A negatively charged glutamate sits on one strand of this site, close to hydrophobic leucine and isoleucine side chains. It belongs to the target, a bacterial mRNA interferase toxin of the RelE/StbE family of type II toxin-antitoxin systems. The binder is a 115-residue nanobody. All structures and binding changes here are computed from predicted interfaces, not measured.

Target sequence: MVLYKTPSFIRAAKQLIKKNPYISNDFKNTLEKLAEDPFDAQLKTHKLKGRLFGSYACSVNYEIRIIFQLIKDDDKREKIILFEGIGTHDNVY

Starting nanobody: EVQLVESGGGLVQTGDSLRLSCAASGSISDFRYMAWFRQAPGKQRELVARVFFRNITEYADFAKVRFTISRDTAKQTVYLQMSSLRPEDTAVYYCAVREDLRTYWGQGTQVTVSS

Structure prediction before any mutation:
Amino acid sequence: MVLYKTPSFIRAAKQLIKKNPYISNDFKNTLEKLAEDPFDAQLKTHKLKGRLFGSYACSVNYEIRIIFQLIKDDDKREKIILFEGIGTHDNVY
Amino acid sequence: EVQLVESGGGLVQTGDSLRLSCAASGSISDFRYMAWFRQAPGKQRELVARVFFRNITEYADFAKVRFTISRDTAKQTVYLQMSSLRPEDTAVYYCAVREDLRTYWGQGTQVTVSS
């Protein structure tokens, strides 16, 4: 999987880790798991409905979610994860 | 706020081609993708095709051979070229634009394919 981080995602992640430094390891581990298999059972990945239709959410921990999309680039034979957002349930949903 | 205007729908016969267009007005920052969805009577809305930044395209299985998505970045316009149309392609086709975590939808354009 190729990881593609948007500028807004990077800013949100930096702010979140600044406020909550203790999640830094969980965040790194989550990105590594996503790169290997976005549907790993530990990630609790699920499809989103409503205004976020077409996106997925996974868990960093019990409170923090990452919102992302899965993109197949058939021309380059690549599978891409586009990171869209990160935060608490209330902040991302 | 982004507003979307679809055009190009209509009544056609099996085997015909149609080109749908959707123009986005307003400023688009943090662009993610432009897309076409469709909804047939009694069915859920389903993805037809998306074009992401850098023109990466994604197609539903039913669309891979017969449909082509493209965009004109300068005009903020996305197109869906539909070929070899079949009655099962009959649906309302919706344009969508994803900006950051927000998706904007058009009002839809009807495509009806008669046998």

Numbering runs sequentially along each chain, without an antibody scheme. Each round alters the nanobody and is compared with the best design so far.

## Round 1: Position 32

What does R32N do in CDR1? Predicted affinity increases, and the change is kept. Arg32 lies against the target's Thr6 and hydrogen-bonds to Ser8, whereas Asn32 rests on Leu82 and hydrogen-bonds to Glu84. The binder's Leu101 also gains contact with the target's Gly85. The shorter side chain seems to fit better against this strand.

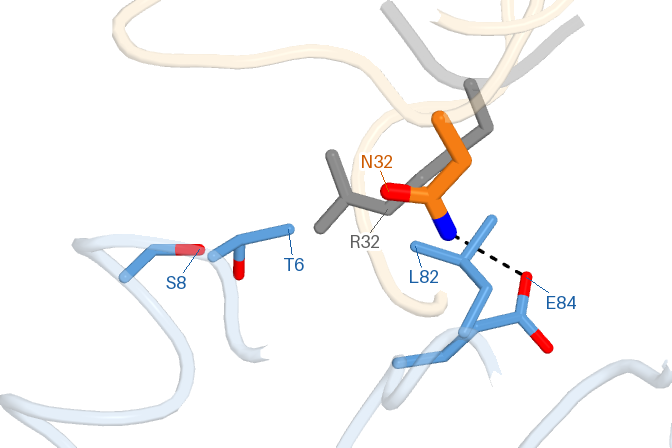
R32N near the target's Thr6, Ser8, Leu82 and Glu84, with the old side chain gray, the new one orange and target residues blue. In every panel, a dashed line is a polar contact in that particular model; the text goes by what most predictions agree on, which may be fewer bonds.

## Round 2: Position 33

How does Y33W fare in CDR1? The modelled interface is about as good as before, and the change is not adopted. Tyr33 packs against the target's Gln69, but the larger tryptophan only grazes Gln69 and Glu84. The binder's Arg50 also loses its hydrogen bond to Gln69, at little apparent cost.

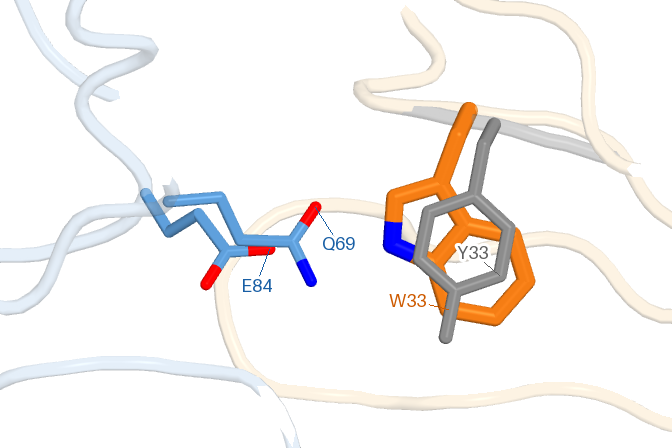
Y33W beside the target's Gln69 and Glu84.

## Round 3: Positions 33 and 99

What follows from Y33F+E99Q? The predicted effect is positive, and both changes carry forward. Phe33 retains the contact with the target's Gln69 without a hydroxyl, while CDR3 position 99 has no lasting target contact in either form. The binder's Asp30 gains a salt bridge to the target's Arg11. That may help, but neither change can be credited alone.

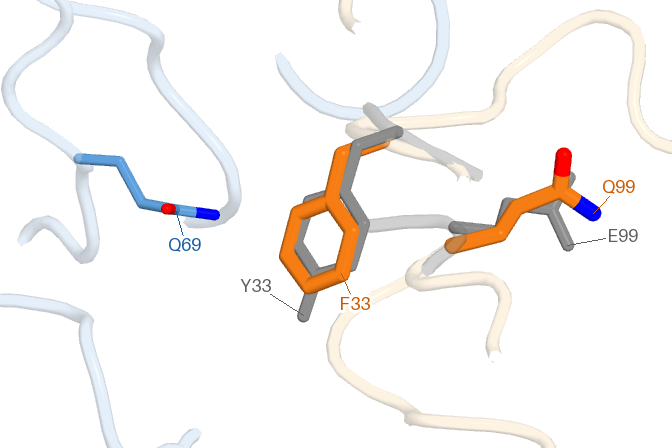
Y33F+E99Q, shown with the target's Gln69.

## Round 4: Positions 52 and 100

Does F52W+D100T make a difference? Predicted affinity is essentially unchanged, so the best design so far stands. In CDR2, Trp52 keeps phenylalanine's contacts with the target's Ile71 and Leu82 and adds Gln69. In CDR3, Thr100 gives up aspartate's hydrogen bond to the target's Ser8. The binder's Arg50 and Arg98 lose hydrogen bonds too, so gains and losses may cancel.

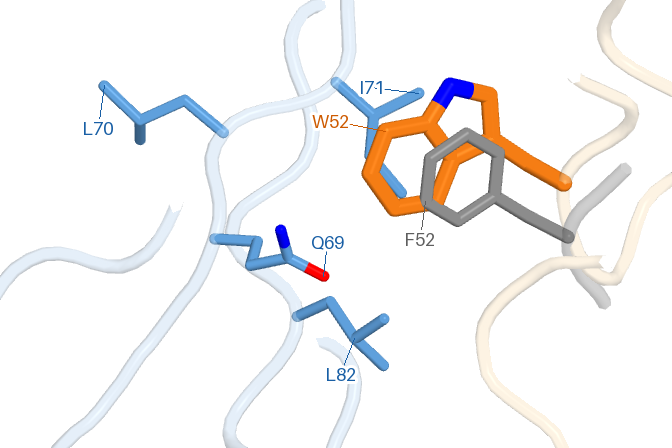
F52W with the target's Gln69, Leu70, Ile71 and Leu82.

## Round 5: Positions 31 and 103

What comes of F31I+T103D? The modelled interface improves, and both are retained. CDR1 position 31 makes no steady contact before or after. In CDR3, Thr103 merely brushes the target's Arg51, while Asp103 packs against the target's Phe53. The binder's Arg54 and Ile56 gain contacts with the target's Lys76 and Ile71, respectively, though the Asp30 salt bridge disappears. Added packing may account for the gain.

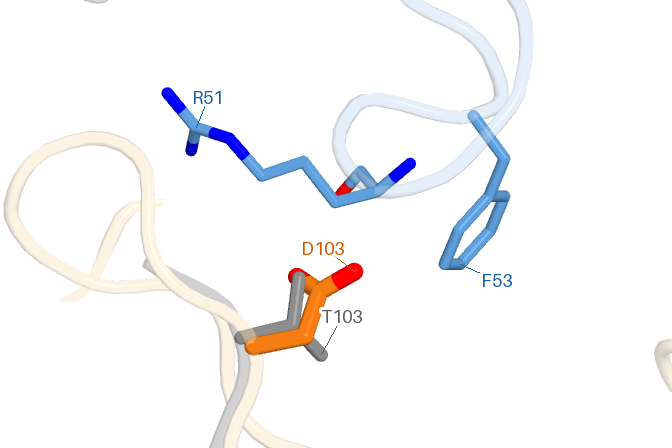
T103D near the target's Arg51 and Phe53.

## Round 6: Positions 53 and 101

How does the design respond to F53Q+L101Y? The predicted effect is strongly negative, and the model cannot place the binder reliably. Beforehand, the binder's Phe53 in CDR2 covers the target's Tyr4, Ile71 and Ile80, and Leu101 in CDR3 nestles among Leu52, Ile67, Glu84, Gly85 and Val92. Glutamine may be too polar for the first patch, or tyrosine too bulky for the second. The pair is discarded.

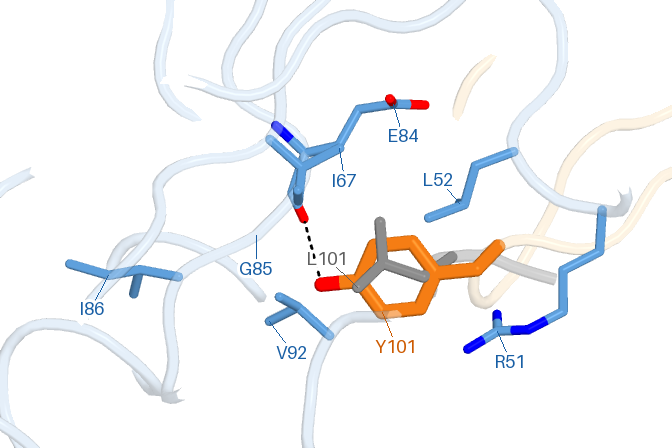
L101Y among target residues including Leu52, Ile67, Glu84, Gly85 and Val92.

## Round 7: Positions 32 and 103

Where does N32I+D103A lead? Predicted affinity increases, making this the best design so far. Ile32 gives up asparagine's hydrogen bonds to the target's Gln69 and Glu84 but still packs on Leu82 and Glu84. Ala103 maintains contact with the target's Phe53 without a charge. Nonpolar side chains plausibly suit both spots, although contacts also shift elsewhere: the framework's Arg45 meets the target's Leu52, and Leu101 loses its backbone hydrogen bond to the target's Arg51.

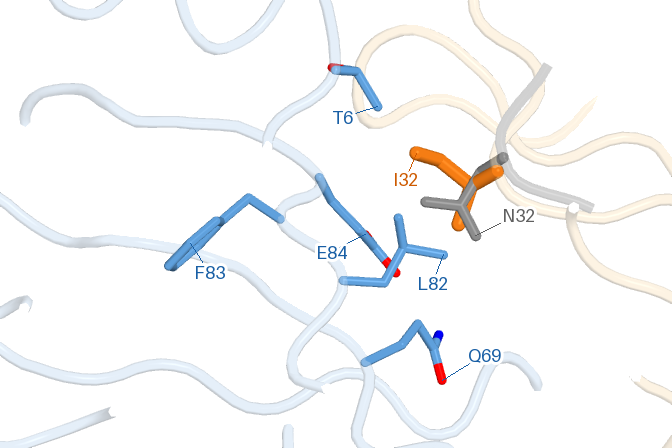
N32I with the target's Thr6, Gln69, Leu82, Phe83 and Glu84.

## Round 8: Positions 30 and 32

What happens with D30S+I32E in CDR1? The modelled interface deteriorates sharply, and neither change is kept. Asp30 lies along the target's Thr6, Pro7 and Ser8, hydrogen-bonding to the side chain and backbone of Ser8. Serine holds only the Pro7 contact. Glu32 leaves the target's Leu82 and brings a negative charge close to Glu84. Lost hydrogen bonds and repulsion probably both contribute.

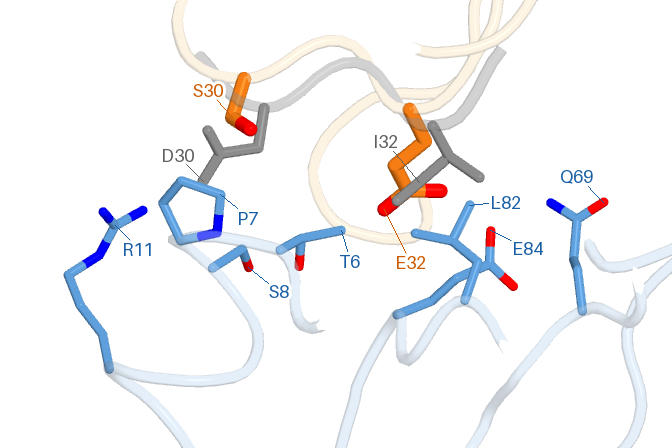
D30S+I32E near target residues including Thr6, Pro7, Ser8, Leu82 and Glu84.

## Round 9: Positions 32 and 50

What is the effect of I32F+R50S? Predicted affinity decreases greatly, so the pair is dropped. Phe32 turns from the target's Leu82 and Glu84 toward Tyr4, Thr6 and Pro7, and the binder's Asp30 loses its hydrogen bonds to Ser8. In CDR2, Arg50 hydrogen-bonds to the target's Gln69 and Phe53 backbone, whereas the short Ser50 makes no lasting contact. Either disruption could be responsible.

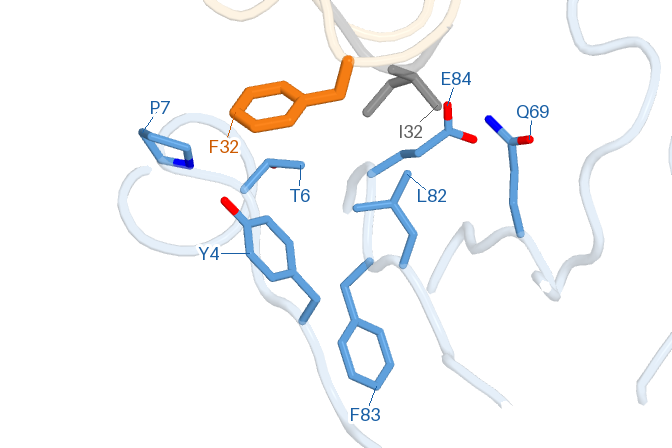
I32F with target residues including Tyr4, Thr6, Pro7, Leu82 and Glu84.

## Round 10: Positions 50 and 56

How does R50L+I56L turn out in CDR2? The predicted effect is heavily negative, with no trustworthy binding arrangement, and both are rejected. Leucine cannot supply the side-chain hydrogen bonds of Arg50. Replacing Ile56, which touches the target's Ile71 and Asp73, is chemically milder. That makes arginine's removal the likelier cause, though it is not tested alone.

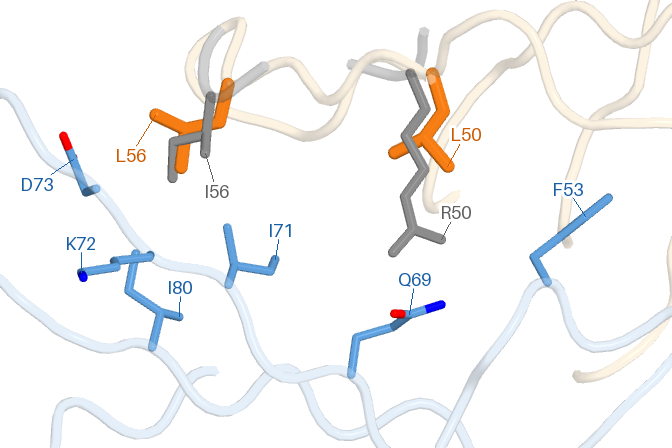
R50L+I56L near target residues including Phe53, Gln69, Ile71 and Asp73.

## Round 11: Positions 32 and 52

What does I32Y+F52N bring? The modelled interface deteriorates severely, and the best design so far stays. Tyr32 keeps the target's Leu82 but trades Glu84 for Tyr4 and Thr6. As with Phe32, the binder's Asp30 loses its bonds to Ser8, suggesting that a ring here crowds it. Asn52 hardly reaches the target's Ile71, where phenylalanine spans Gln69, Ile71 and Leu82.

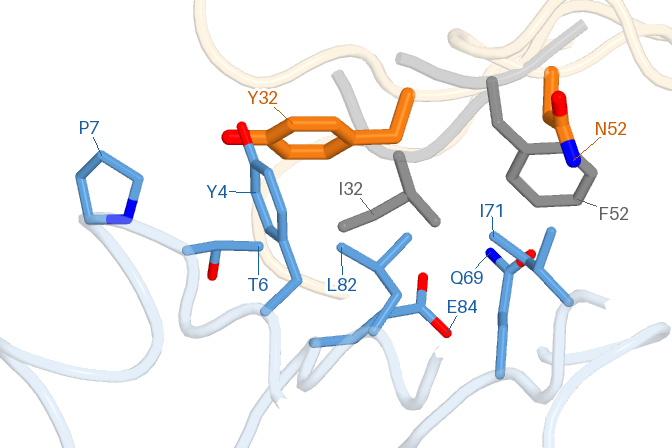
I32Y+F52N with target residues including Tyr4, Thr6, Gln69, Ile71 and Leu82.

## Round 12: Position 52

What does F52H do by itself? Predicted affinity decreases steeply, and the change is set aside. Histidine keeps contact with the target's Ile71 but loses Gln69 and Leu82, while the binder's Asp30 slips off Thr6 and Ser8. Since tryptophan is tolerated in round 4, this spot appears to need a larger, more hydrophobic ring than histidine's.

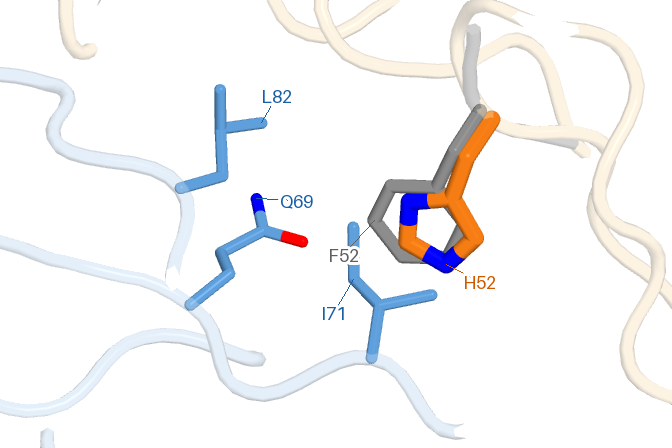
F52H beside the target's Gln69, Ile71 and Leu82.

## Round 13: Positions 50 and 101

How does R50Y+L101T compare? The modelled interface deteriorates drastically, leaving the binder's placement uncertain, and neither change survives. Tyrosine probably cannot reproduce the hydrogen bonds of Arg50. Threonine is shorter and more polar than Leu101, so it may fail to cover the target's Ile67, Gly85 and Val92.

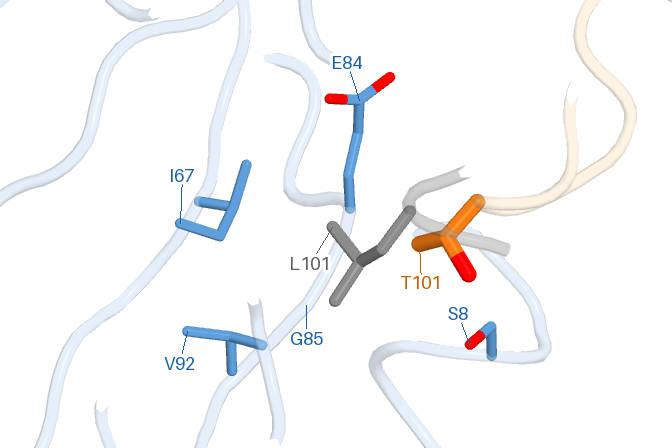
L101T near the target's Ser8, Ile67, Glu84, Gly85 and Val92.

## Round 14: Positions 50 and 52

What results from R50L+F52T? The predicted effect is very negative, again without a dependable model of the complex, and the pair is left behind. It removes both the arginine that hydrogen-bonds to the target's Gln69 and the ring that covers Ile71 and Leu82. Neither replacement is likely to fill those roles.

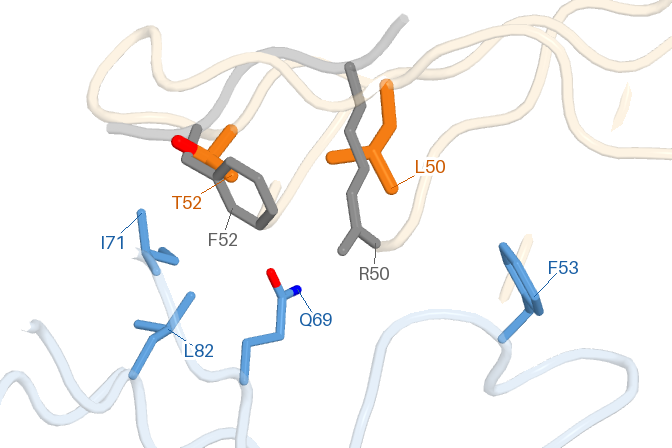
R50L+F52T with the target's Phe53, Gln69, Ile71 and Leu82.

## Round 15: Positions 100 and 101

What does D100R+L101E do in CDR3? Predicted affinity decreases by a wide margin, so neither is adopted. Asp100 only skims the target's Ser8. Arg100 packs against it but approaches the likewise positive Arg11. Glu101 retains the target's Gly85 and loses Ile67, Glu84 and Val92, and the binder's Asp30 loses contacts too. Both new charges look poorly matched to their surroundings.

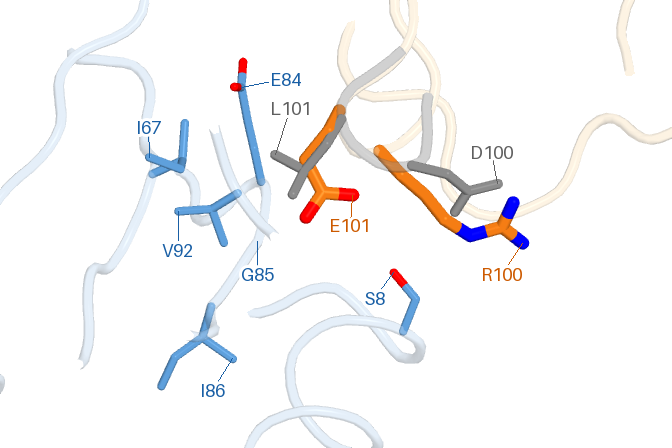
D100R+L101E near target residues including Ser8, Ile67, Glu84, Gly85 and Val92.

## Round 16: Position 56

How does I56W affect the design? The predicted effect is negative, and isoleucine stays. Trp56 keeps the contacts with the target's Ile71 and Asp73 and adds Tyr4 and Ile80. However, the binder's Phe53 loses Tyr4, Ile71 and Ile80. The bulky ring seems to displace a neighbor that serves this patch better.

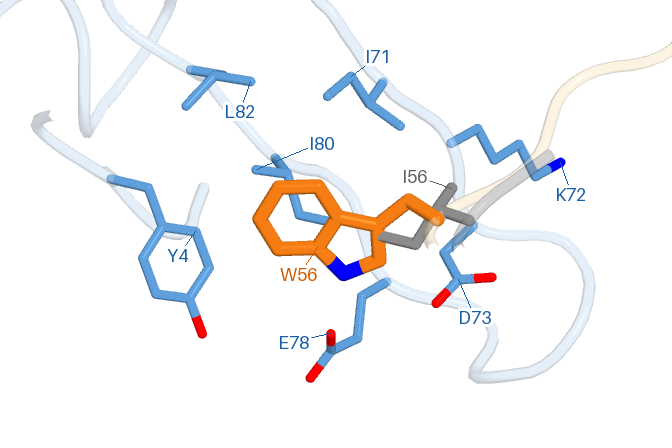
I56W among target residues including Tyr4, Ile71, Asp73 and Ile80.

## Round 17: Positions 30 and 33

What follows from D30E+F33Y? The modelled interface deteriorates greatly, and both are rejected. Glu30 preserves the hydrogen bonds to the target's Ser8 but loses Thr6. Phe33 packs against the target's Phe53, which Tyr33 scarcely touches. The binder's Arg50 loses its bond to that residue's backbone, and framework residues Phe37 and Arg45 leave the target's Leu52. These small chemical changes may loosen the hold on that loop, but the contacts do not show which is responsible.

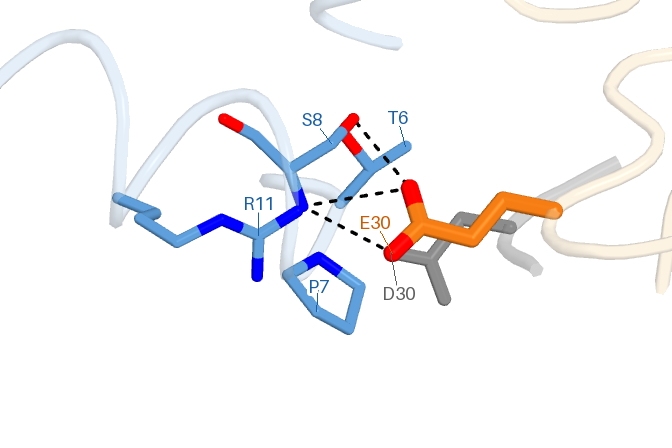
D30E beside the target's Thr6, Pro7, Ser8 and Arg11.

## What this target wants

The overall best comes from round 7 and carries F31I+R32I+Y33F+E99Q+T103A. Its predicted affinity is far higher than the starting nanobody's, and its interface is modelled with confidence.

Final nanobody: EVQLVESGGGLVQTGDSLRLSCAASGSISDIIFMAWFRQAPGKQRELVARVFFRNITEYADFAKVRFTISRDTAKQTVYLQMSSLRPEDTAVYYCAVRQDLRAYWGQGTQVTVSS

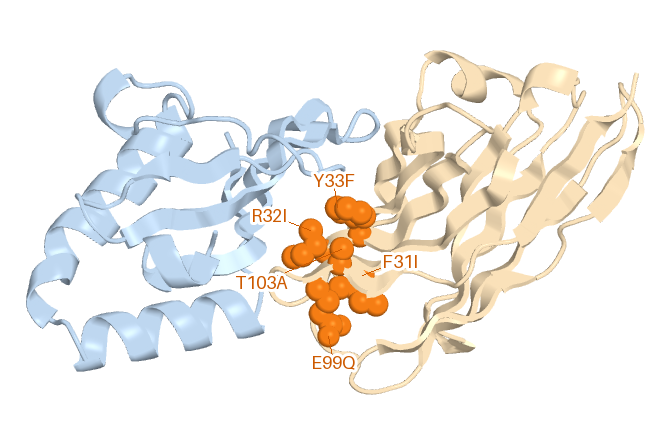
The final complex, with the target pale blue, the binder pale orange and side chains that differ from the start as orange spheres.

The predictions favor hydrophobic coverage of the target's strands. On the binder, that means a large nonpolar ring at 52 over Ile71 and Leu82, phenylalanine at 53 over Tyr4 and Ile80, a compact isoleucine at both 32 and 56, and leucine at 101 against Ile67 and Val92. The binder's Phe33, Ala103 and framework cover the target's Leu52 and Phe53.

Around this core, the favored polar contacts are the binder's Asp30 with the target's Ser8, Arg50 with Gln69 and the Phe53 backbone, Arg54 with Asp73 and Glu78, and Arg98 with Glu84. Arg54 and Arg98 are never varied, so their importance is untested.

The predictions argue against small or polar residues at 52 and tryptophan at 56. On the weaker evidence of paired changes, they also disfavor rings at 32, replacing Asp30, Arg50, Phe53 or Leu101 on the binder, and placing like charges beside the target's Glu84 or Arg11.